User: The target is a type II toxin-antitoxin system RelE/ParE family toxin from Eubacteriales.

Target sequence: MKKIEYSQIVRKKLNQLKADLVQDFGAEVSRKSVKKITDAVRGLEKFEKKGIAVSAMYNIECDYRYLYVSHNYVFYRIESEKIIVVEMFDEREDFMYKLFGISTRTQESIDYWGDED

Starting binder: SREKIEELGRKAKEILKNSKSAEEASKLLIEAVKELREDASEEMKKILARLGLIYYLRIIYEFDQR

The two are predicted to dock like this:
Amino acid sequence: MKKIEYSQIVRKKLNQLKADLVQDFGAEVSRKSVKKITDAVRGLEKFEKKGIAVSAMYNIECDYRYLYVSHNYVFYRIESEKIIVVEMFDEREDFMYKLFGISTRTQESIDYWGDED
Amino acid sequence: SREKIEELGRKAKEILKNSKSAEEASKLLIEAVKELREDASEEMKKILARLGLIYYLRIIYEFDQR
């Protein structure tokens, strides 16, 4: 089974999410919500291609995929010896708009990203 | 049409080679995508955005490994 690594950005975002949820909903809700994310990521040890492919349409050599879990998009990269969780965005951030000025037709459609067309 | 895709690829490679941080590289990539999208068709705008996301993820990955 491949080892799972988290980028520094994702580690910081998970810690911030934990702190924000403690403040807004209390420690139990926070722990459960973060656990949903880390459990979904741990599941990639068994099913690394479970996430929706980002690069399938353009035949790019990098295998980037994402999971949608607990109101977050979690992007990861598959390598021969490990899986790296690269980046994470809250579903309400509209990260494509913030990064590239693109409005999506639906902010909640996971299928919009991976393998349409 | 294909020219914009190729230009983004060239810029992304240059950005990865020359940048000293993920923050610098990401900012330059965002600017490159925005510039190329300015006069692009709606179909090409979508393609450039998706490629921009892929190159953004590669930037984050590359700098995290250093």

Every verdict on binding comes from a predicted interface, so structures and outcomes alike are computed rather than measured.

What does Tyr61Glu do in the binder?

Advisor: The prediction is essentially unchanged, so the starting design remains the incumbent. Tyr61 lies against target Arg77, Ile84 and Val86 and hydrogen-bonds to Glu79. Glutamate forms a salt bridge with Arg77 and a hydrogen bond to target Tyr64, but repulsion from Glu79 may cancel those gains.

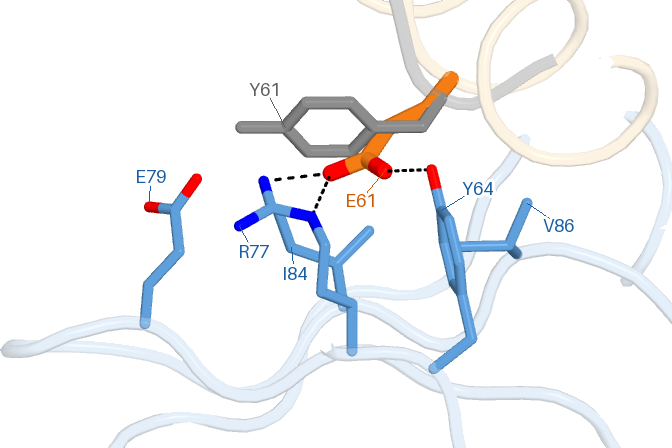
Tyr61Glu, with the old side chain gray, the new one orange, and target residues including Tyr64, Arg77 and Glu79 blue. Here and below, any dashes link polar atoms that lie close in one sampled model; a bond that most other predictions lack is treated as absent in the text.

User: What about Arg50His, Leu53Trp and Ile60Met?

Advisor: The modelled interface deteriorates sharply. Position 50 moves its hydrogen bond from the backbone of target Tyr112 to that of Ser55. Trp53 keeps target Phe75 but trades Val54, Phe95 and Trp113 for Phe89 and Met96. Met60 loses isoleucine's fit against target Ile9 and Val86. Any of these could contribute.

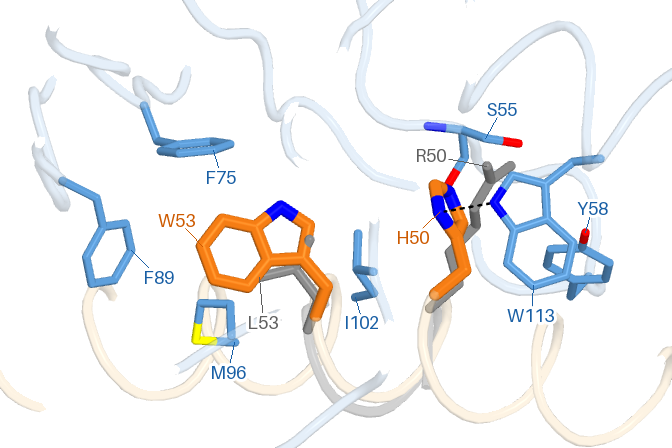
Leu53Trp and Arg50His with target Ser55, Phe75, Phe89 and Met96.

User: And Arg37Trp with Arg50Trp?

Advisor: The pair comes out far behind in the prediction. Position 37 lets go of target Ile102, while Trp50 exchanges the bond to target Tyr112 for packing against Val54, Met57 and Tyr58. The added hydrophobic contact apparently cannot compensate.

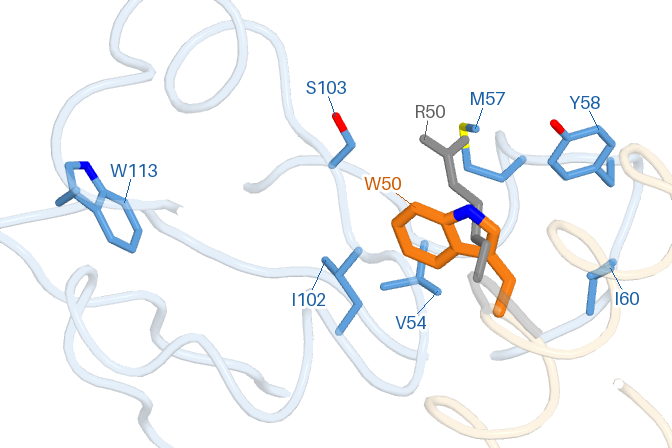
Arg50Trp beside target Val54, Met57 and Tyr58.

User: How does Gly52Tyr fare?

Advisor: It is disfavored by the calculation. Glycine only grazes target Phe100, whereas tyrosine rests against Leu99 and Phe100. The contacts alone do not explain the setback.

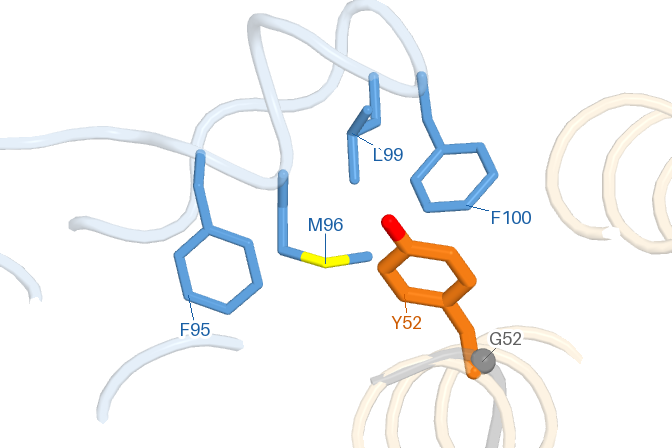
Gly52Tyr near target Leu99 and Phe100.

User: What happens with Ile30Val, Ala49Phe and Leu53Met?

Advisor: The modelled interface deteriorates. Val30 retains target Leu99 and Phe100, and Phe49 presses against Met96, Phe100 and Ile102, which alanine only brushes. Met53, however, keeps only Phe75 among leucine's target partners. That loss may matter, though this step does not isolate it.

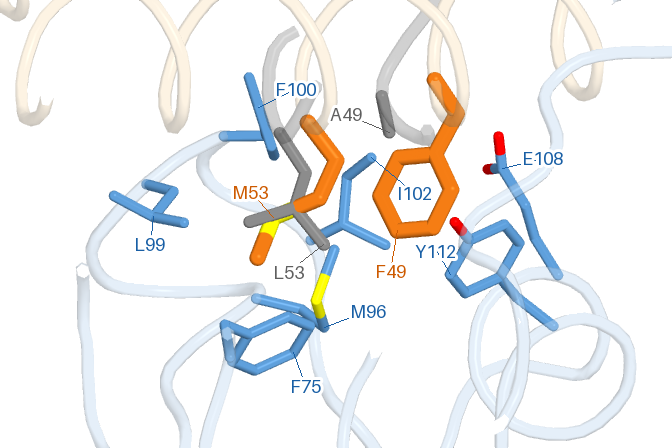
Leu53Met and Ala49Phe with target Phe75, Met96, Phe100 and Ile102.

User: What about Ala49Leu, Leu57Gln and Tyr61Phe?

Advisor: The calculation strongly disfavors them and finds no reliable placement for the binder, so the new contacts are unknown. Plausible costs are a polar amide where Leu57 meets target Tyr64 and Phe75, and removal of the hydroxyl that bonds to target Glu79.

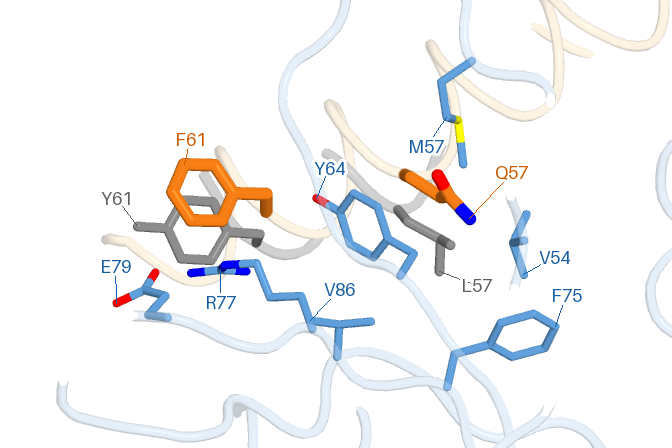
Leu57Gln and Tyr61Phe with target Tyr64, Phe75, Arg77 and Glu79.

User: And Arg37Met, Lys46Ile and Gln65Arg?

Advisor: They come out level in the prediction and are not kept. Met37 preserves the contact with target Ile102, and position 46 has no stable partner either way. Arg65 replaces a hydrogen bond to target Lys82 with a salt bridge to Glu5, perhaps offset by Lys82's nearby positive charge.

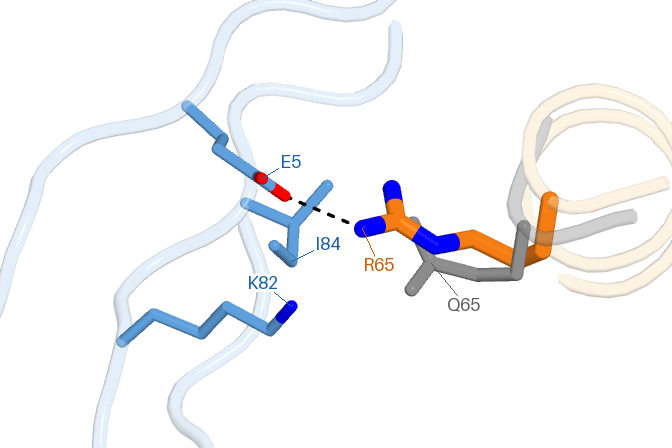
Gln65Arg near target Glu5, Lys82 and Ile84.

User: What does Leu57Tyr do?

Advisor: It falls far behind in the prediction, leaving the binder's placement uncertain. The space leucine fills beside target Tyr64 and Phe75 may not accept a larger, rigid ring with a polar tip.

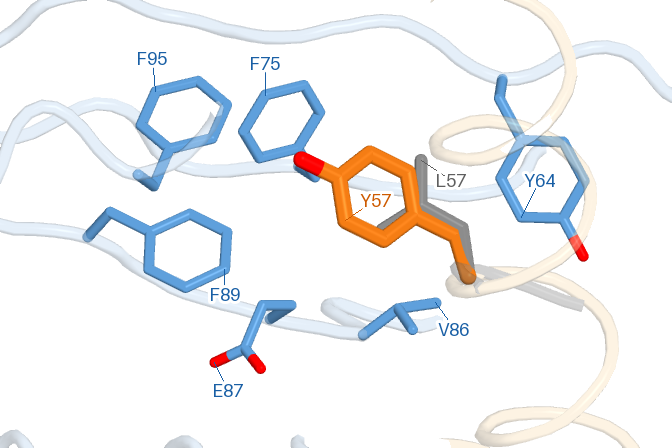
Leu57Tyr laid onto the earlier design's pose, with target Tyr64, Phe75, Val86 and Glu87.

User: How about Ile47Val, Leu51Ala and Leu57Arg?

Advisor: The modelled interface deteriorates greatly, and the binder docks differently. Arg57 leaves target Tyr64 and Phe75 for Tyr68 and Tyr73, Ala51 loses target Ile60, and Val47 picks up target Ser109. A charge probably suits leucine's aromatic surroundings poorly, although the other substitutions may share the blame.

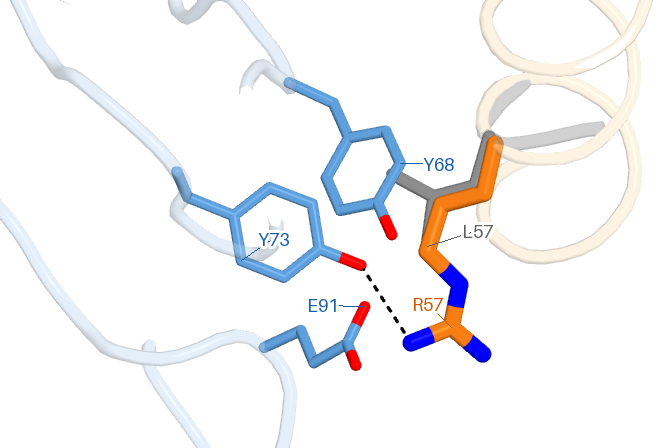
Leu57Arg with the old binder laid onto the new pose, beside target Tyr68, Tyr73 and Glu91.

User: And Leu53Thr?

Advisor: It is heavily disfavored by the calculation. Threonine keeps target Trp113 and hydrogen-bonds to Tyr112, but gives up Val54, Phe75 and Phe95. A short polar side chain seems unable to fill this hydrophobic pocket.

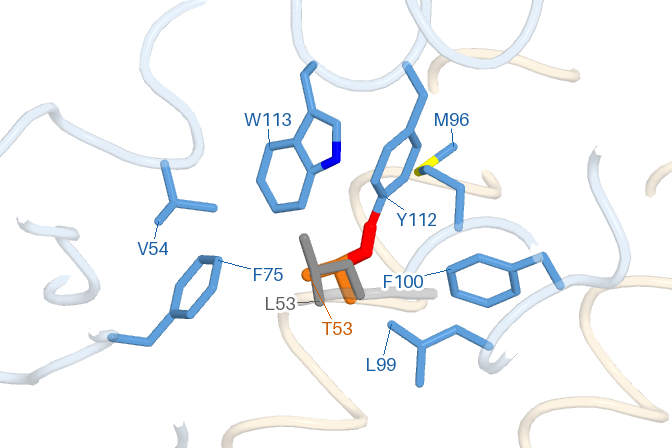
Leu53Thr with target Val54, Phe75, Tyr112 and Trp113.

User: What follows from Arg50Lys with Asp64Val?

Advisor: This step comes out behind in the prediction. The old side chains hydrogen-bond to the target backbone, at Tyr112 and Gln8 respectively. Lys50 instead leans on target Tyr58 and Ile60, and Val64 on Glu5, Ser7 and Ile84. Which exchange hurts is unresolved.

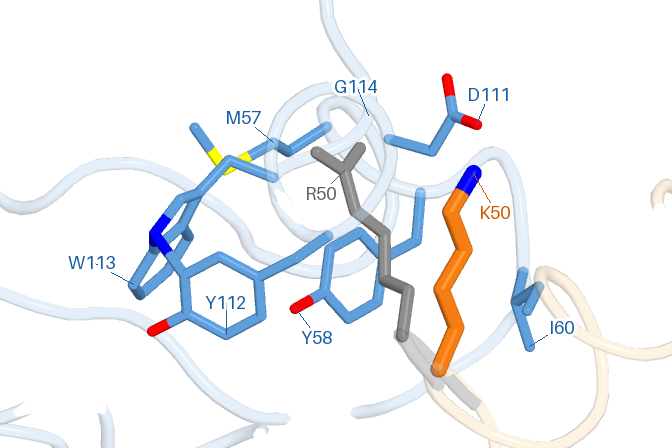
Arg50Lys near target Tyr58, Ile60 and Tyr112.

User: What about Leu53Phe with Gln65Arg?

Advisor: The modelled interface improves, and this design becomes the incumbent. Phe53 keeps target Phe75 and Phe95 and trades Val54 and Trp113 for Tyr58, Phe89, Met96 and Leu99. Arg65 swaps the bond to target Lys82 for a salt bridge with Glu79. A nonpolar ring plausibly fills the aromatic pocket better, but neither substitution is tested alone.

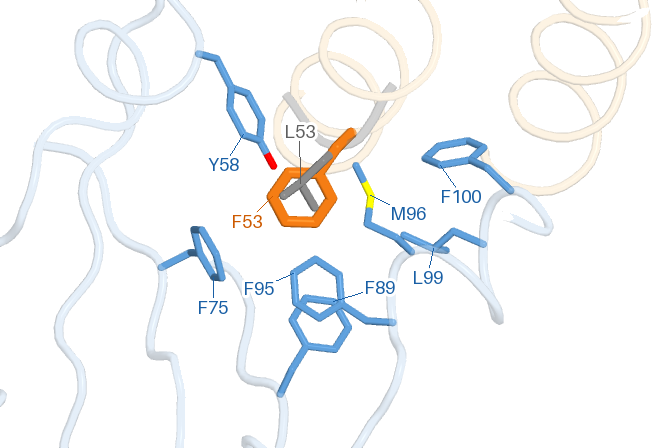
Leu53Phe among target Tyr58, Phe75, Phe89, Phe95, Met96 and Leu99.

User: How does Arg58Glu fare?

Advisor: It is favored by the calculation and joins the incumbent. Arg58 sits near target Arg77, positive against positive. Glutamate makes a salt bridge there, keeps the backbone hydrogen bond to target Tyr64 and also bonds to it through the side chain. Turning repulsion into attraction likely explains the gain.

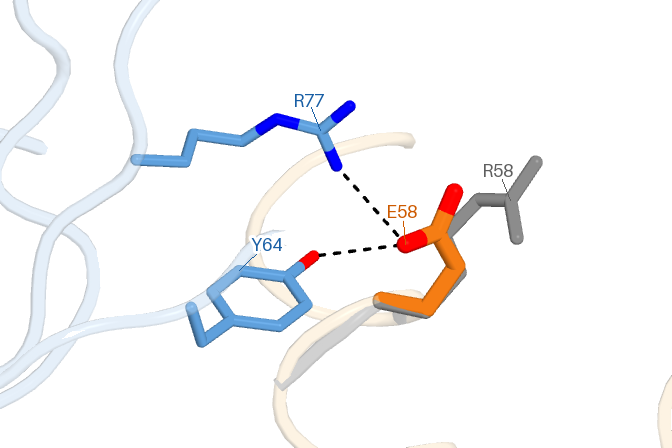
Arg58Glu beside target Tyr64 and Arg77.

User: And Phe53Tyr?

Advisor: The prediction puts it far behind the incumbent. The binder shifts, and the ring exchanges target Tyr58, Phe89 and Leu99 for Val54 and Phe100. Binder Arg50, Leu51 and Ile54 also lose packing. The only addition is a hydroxyl, which is probably costly to bury here.

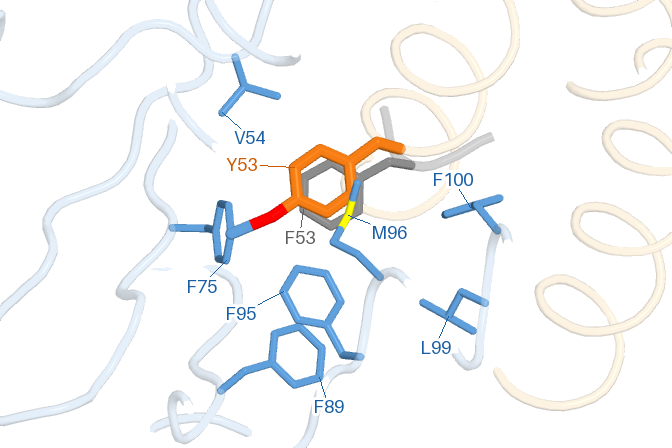
Phe53Tyr with target Val54, Phe75, Phe89, Phe95 and Phe100.

User: What happens with Arg37Met, Leu57Pro and Asp64Asn?

Advisor: They are strongly disfavored by the calculation, and no dependable complex emerges. In the incumbent, Arg37 meets target Ile102, Leu57 meets Tyr64, Phe75 and Glu87, and Asp64 meets Ser7 and Gln8. Proline is the natural suspect because it tends to break helices, but its effect is not isolated.

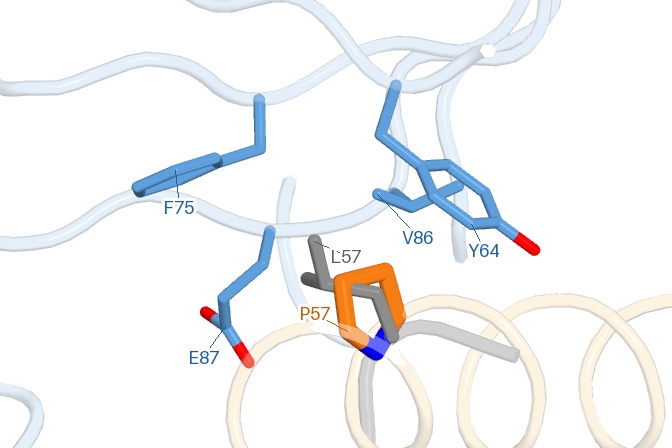
Leu57Pro with target Tyr64, Phe75, Val86 and Glu87.

User: How about Lys46Ile, Glu62Gln and Asp64Met?

Advisor: They come out ahead in the prediction, and all are carried forward. Met64 gives up the bond to target Gln8's backbone and lies along Glu5, Ser7 and Ile84. Ile46 now skims target Ile102, while position 62 still has no lasting partner. Methionine's longer, nonpolar reach may help, though the credit belongs to the set.

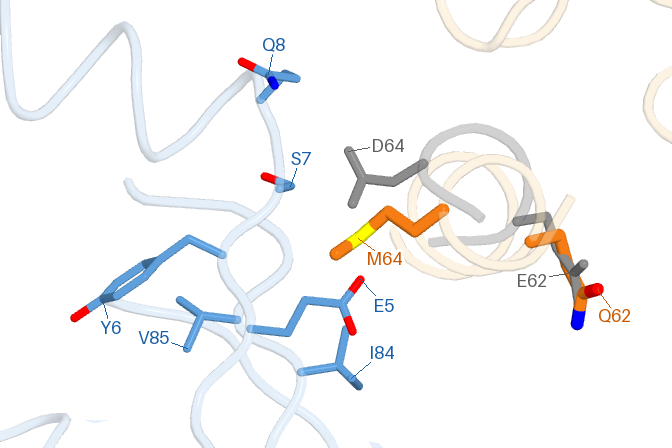
Asp64Met and Glu62Gln with target Glu5, Ser7, Gln8 and Ile84.

User: What does Gly52Ser do?

Advisor: The modelled interface holds steady, so the incumbent keeps glycine. Serine makes fuller contact with target Phe100 to no evident benefit. Given the earlier tyrosine result, this position may tolerate only small residues.

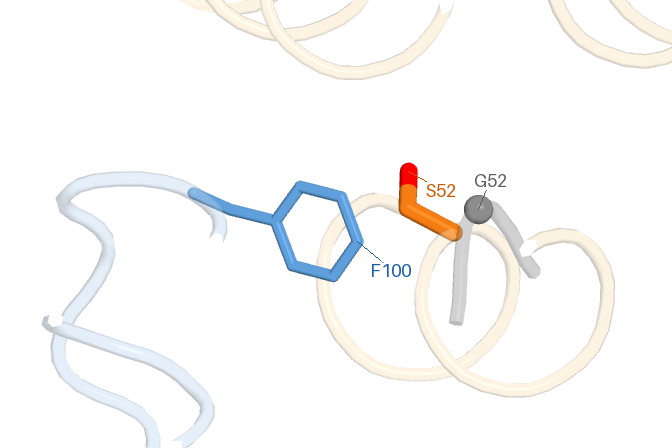
Gly52Ser beside target Phe100.

User: And Arg50Met with Met64Arg?

Advisor: The modelled interface deteriorates severely. Met50 keeps target Tyr58 and adds Ile60. Arg64 loses target Ile84 but gains a salt bridge with Glu5 and a backbone hydrogen bond with Gln8. Meanwhile, binder Arg65 loses its bridge to target Glu79, and binder Leu57 parts from target Val86. These losses may outweigh the gains, but the substitutions cannot be separated.

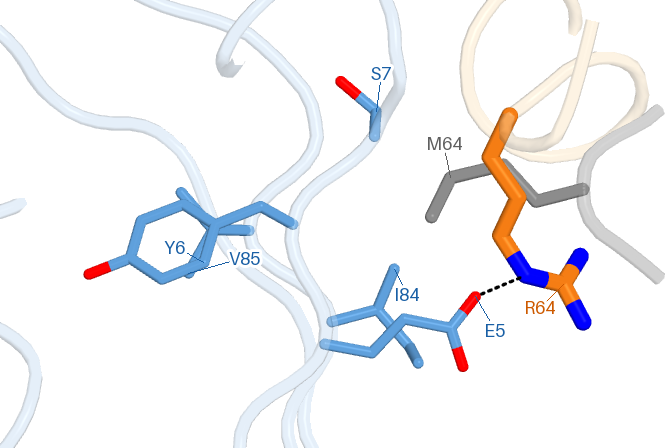
Met64Arg near target Glu5, Ser7 and Ile84.

User: Which design is best overall, and what does this target want?

Advisor: The best design carries Lys46Ile, Leu53Phe, Arg58Glu, Glu62Gln, Asp64Met and Gln65Arg. It comes out far ahead of the start in the prediction, with a confidently modelled interface.

Its sequence is: SREKIEELGRKAKEILKNSKSAEEASKLLIEAVKELREDASEEMKIILARLGFIYYLEIIYQFMRR

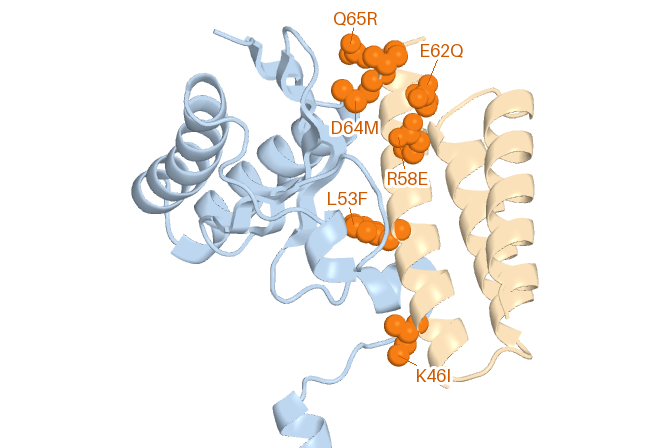
The whole final complex, with the target pale blue, the binder pale orange and side chains that differ from the start as orange spheres.

The predictions favor a hydrophobic center on the binder's third helix. Phenylalanine suits position 53, among target Phe75, Phe89 and Phe95, while tyrosine and threonine are strongly disfavored there. Position 57 appears to want leucine, since every design replacing it falls far behind, and position 52 is best kept small.

Around that center, binder Leu51 and Ile54 cover target Ile60, binder Tyr56 hydrogen-bonds to target Glu87, and binder Ile60 meets target Ile9 and Val86. From the second helix, Ile30 and Val33 cover target Phe100. None of these is tested alone. Keeping binder Arg50 also looks prudent, as every combination replacing it is disfavored.

Toward the helix's end, the predictions favor complementary charges: Glu58 facing target Arg77 and, less certainly, Arg65 reaching target Glu5 and Glu79. Between them, binder Tyr61 bonds to target Glu79 and Met64 rests on target Ile84. The calculations argue against polar groups in the hydrophobic center, bulk at position 52, a positive charge at position 58 and, probably, proline within the helix.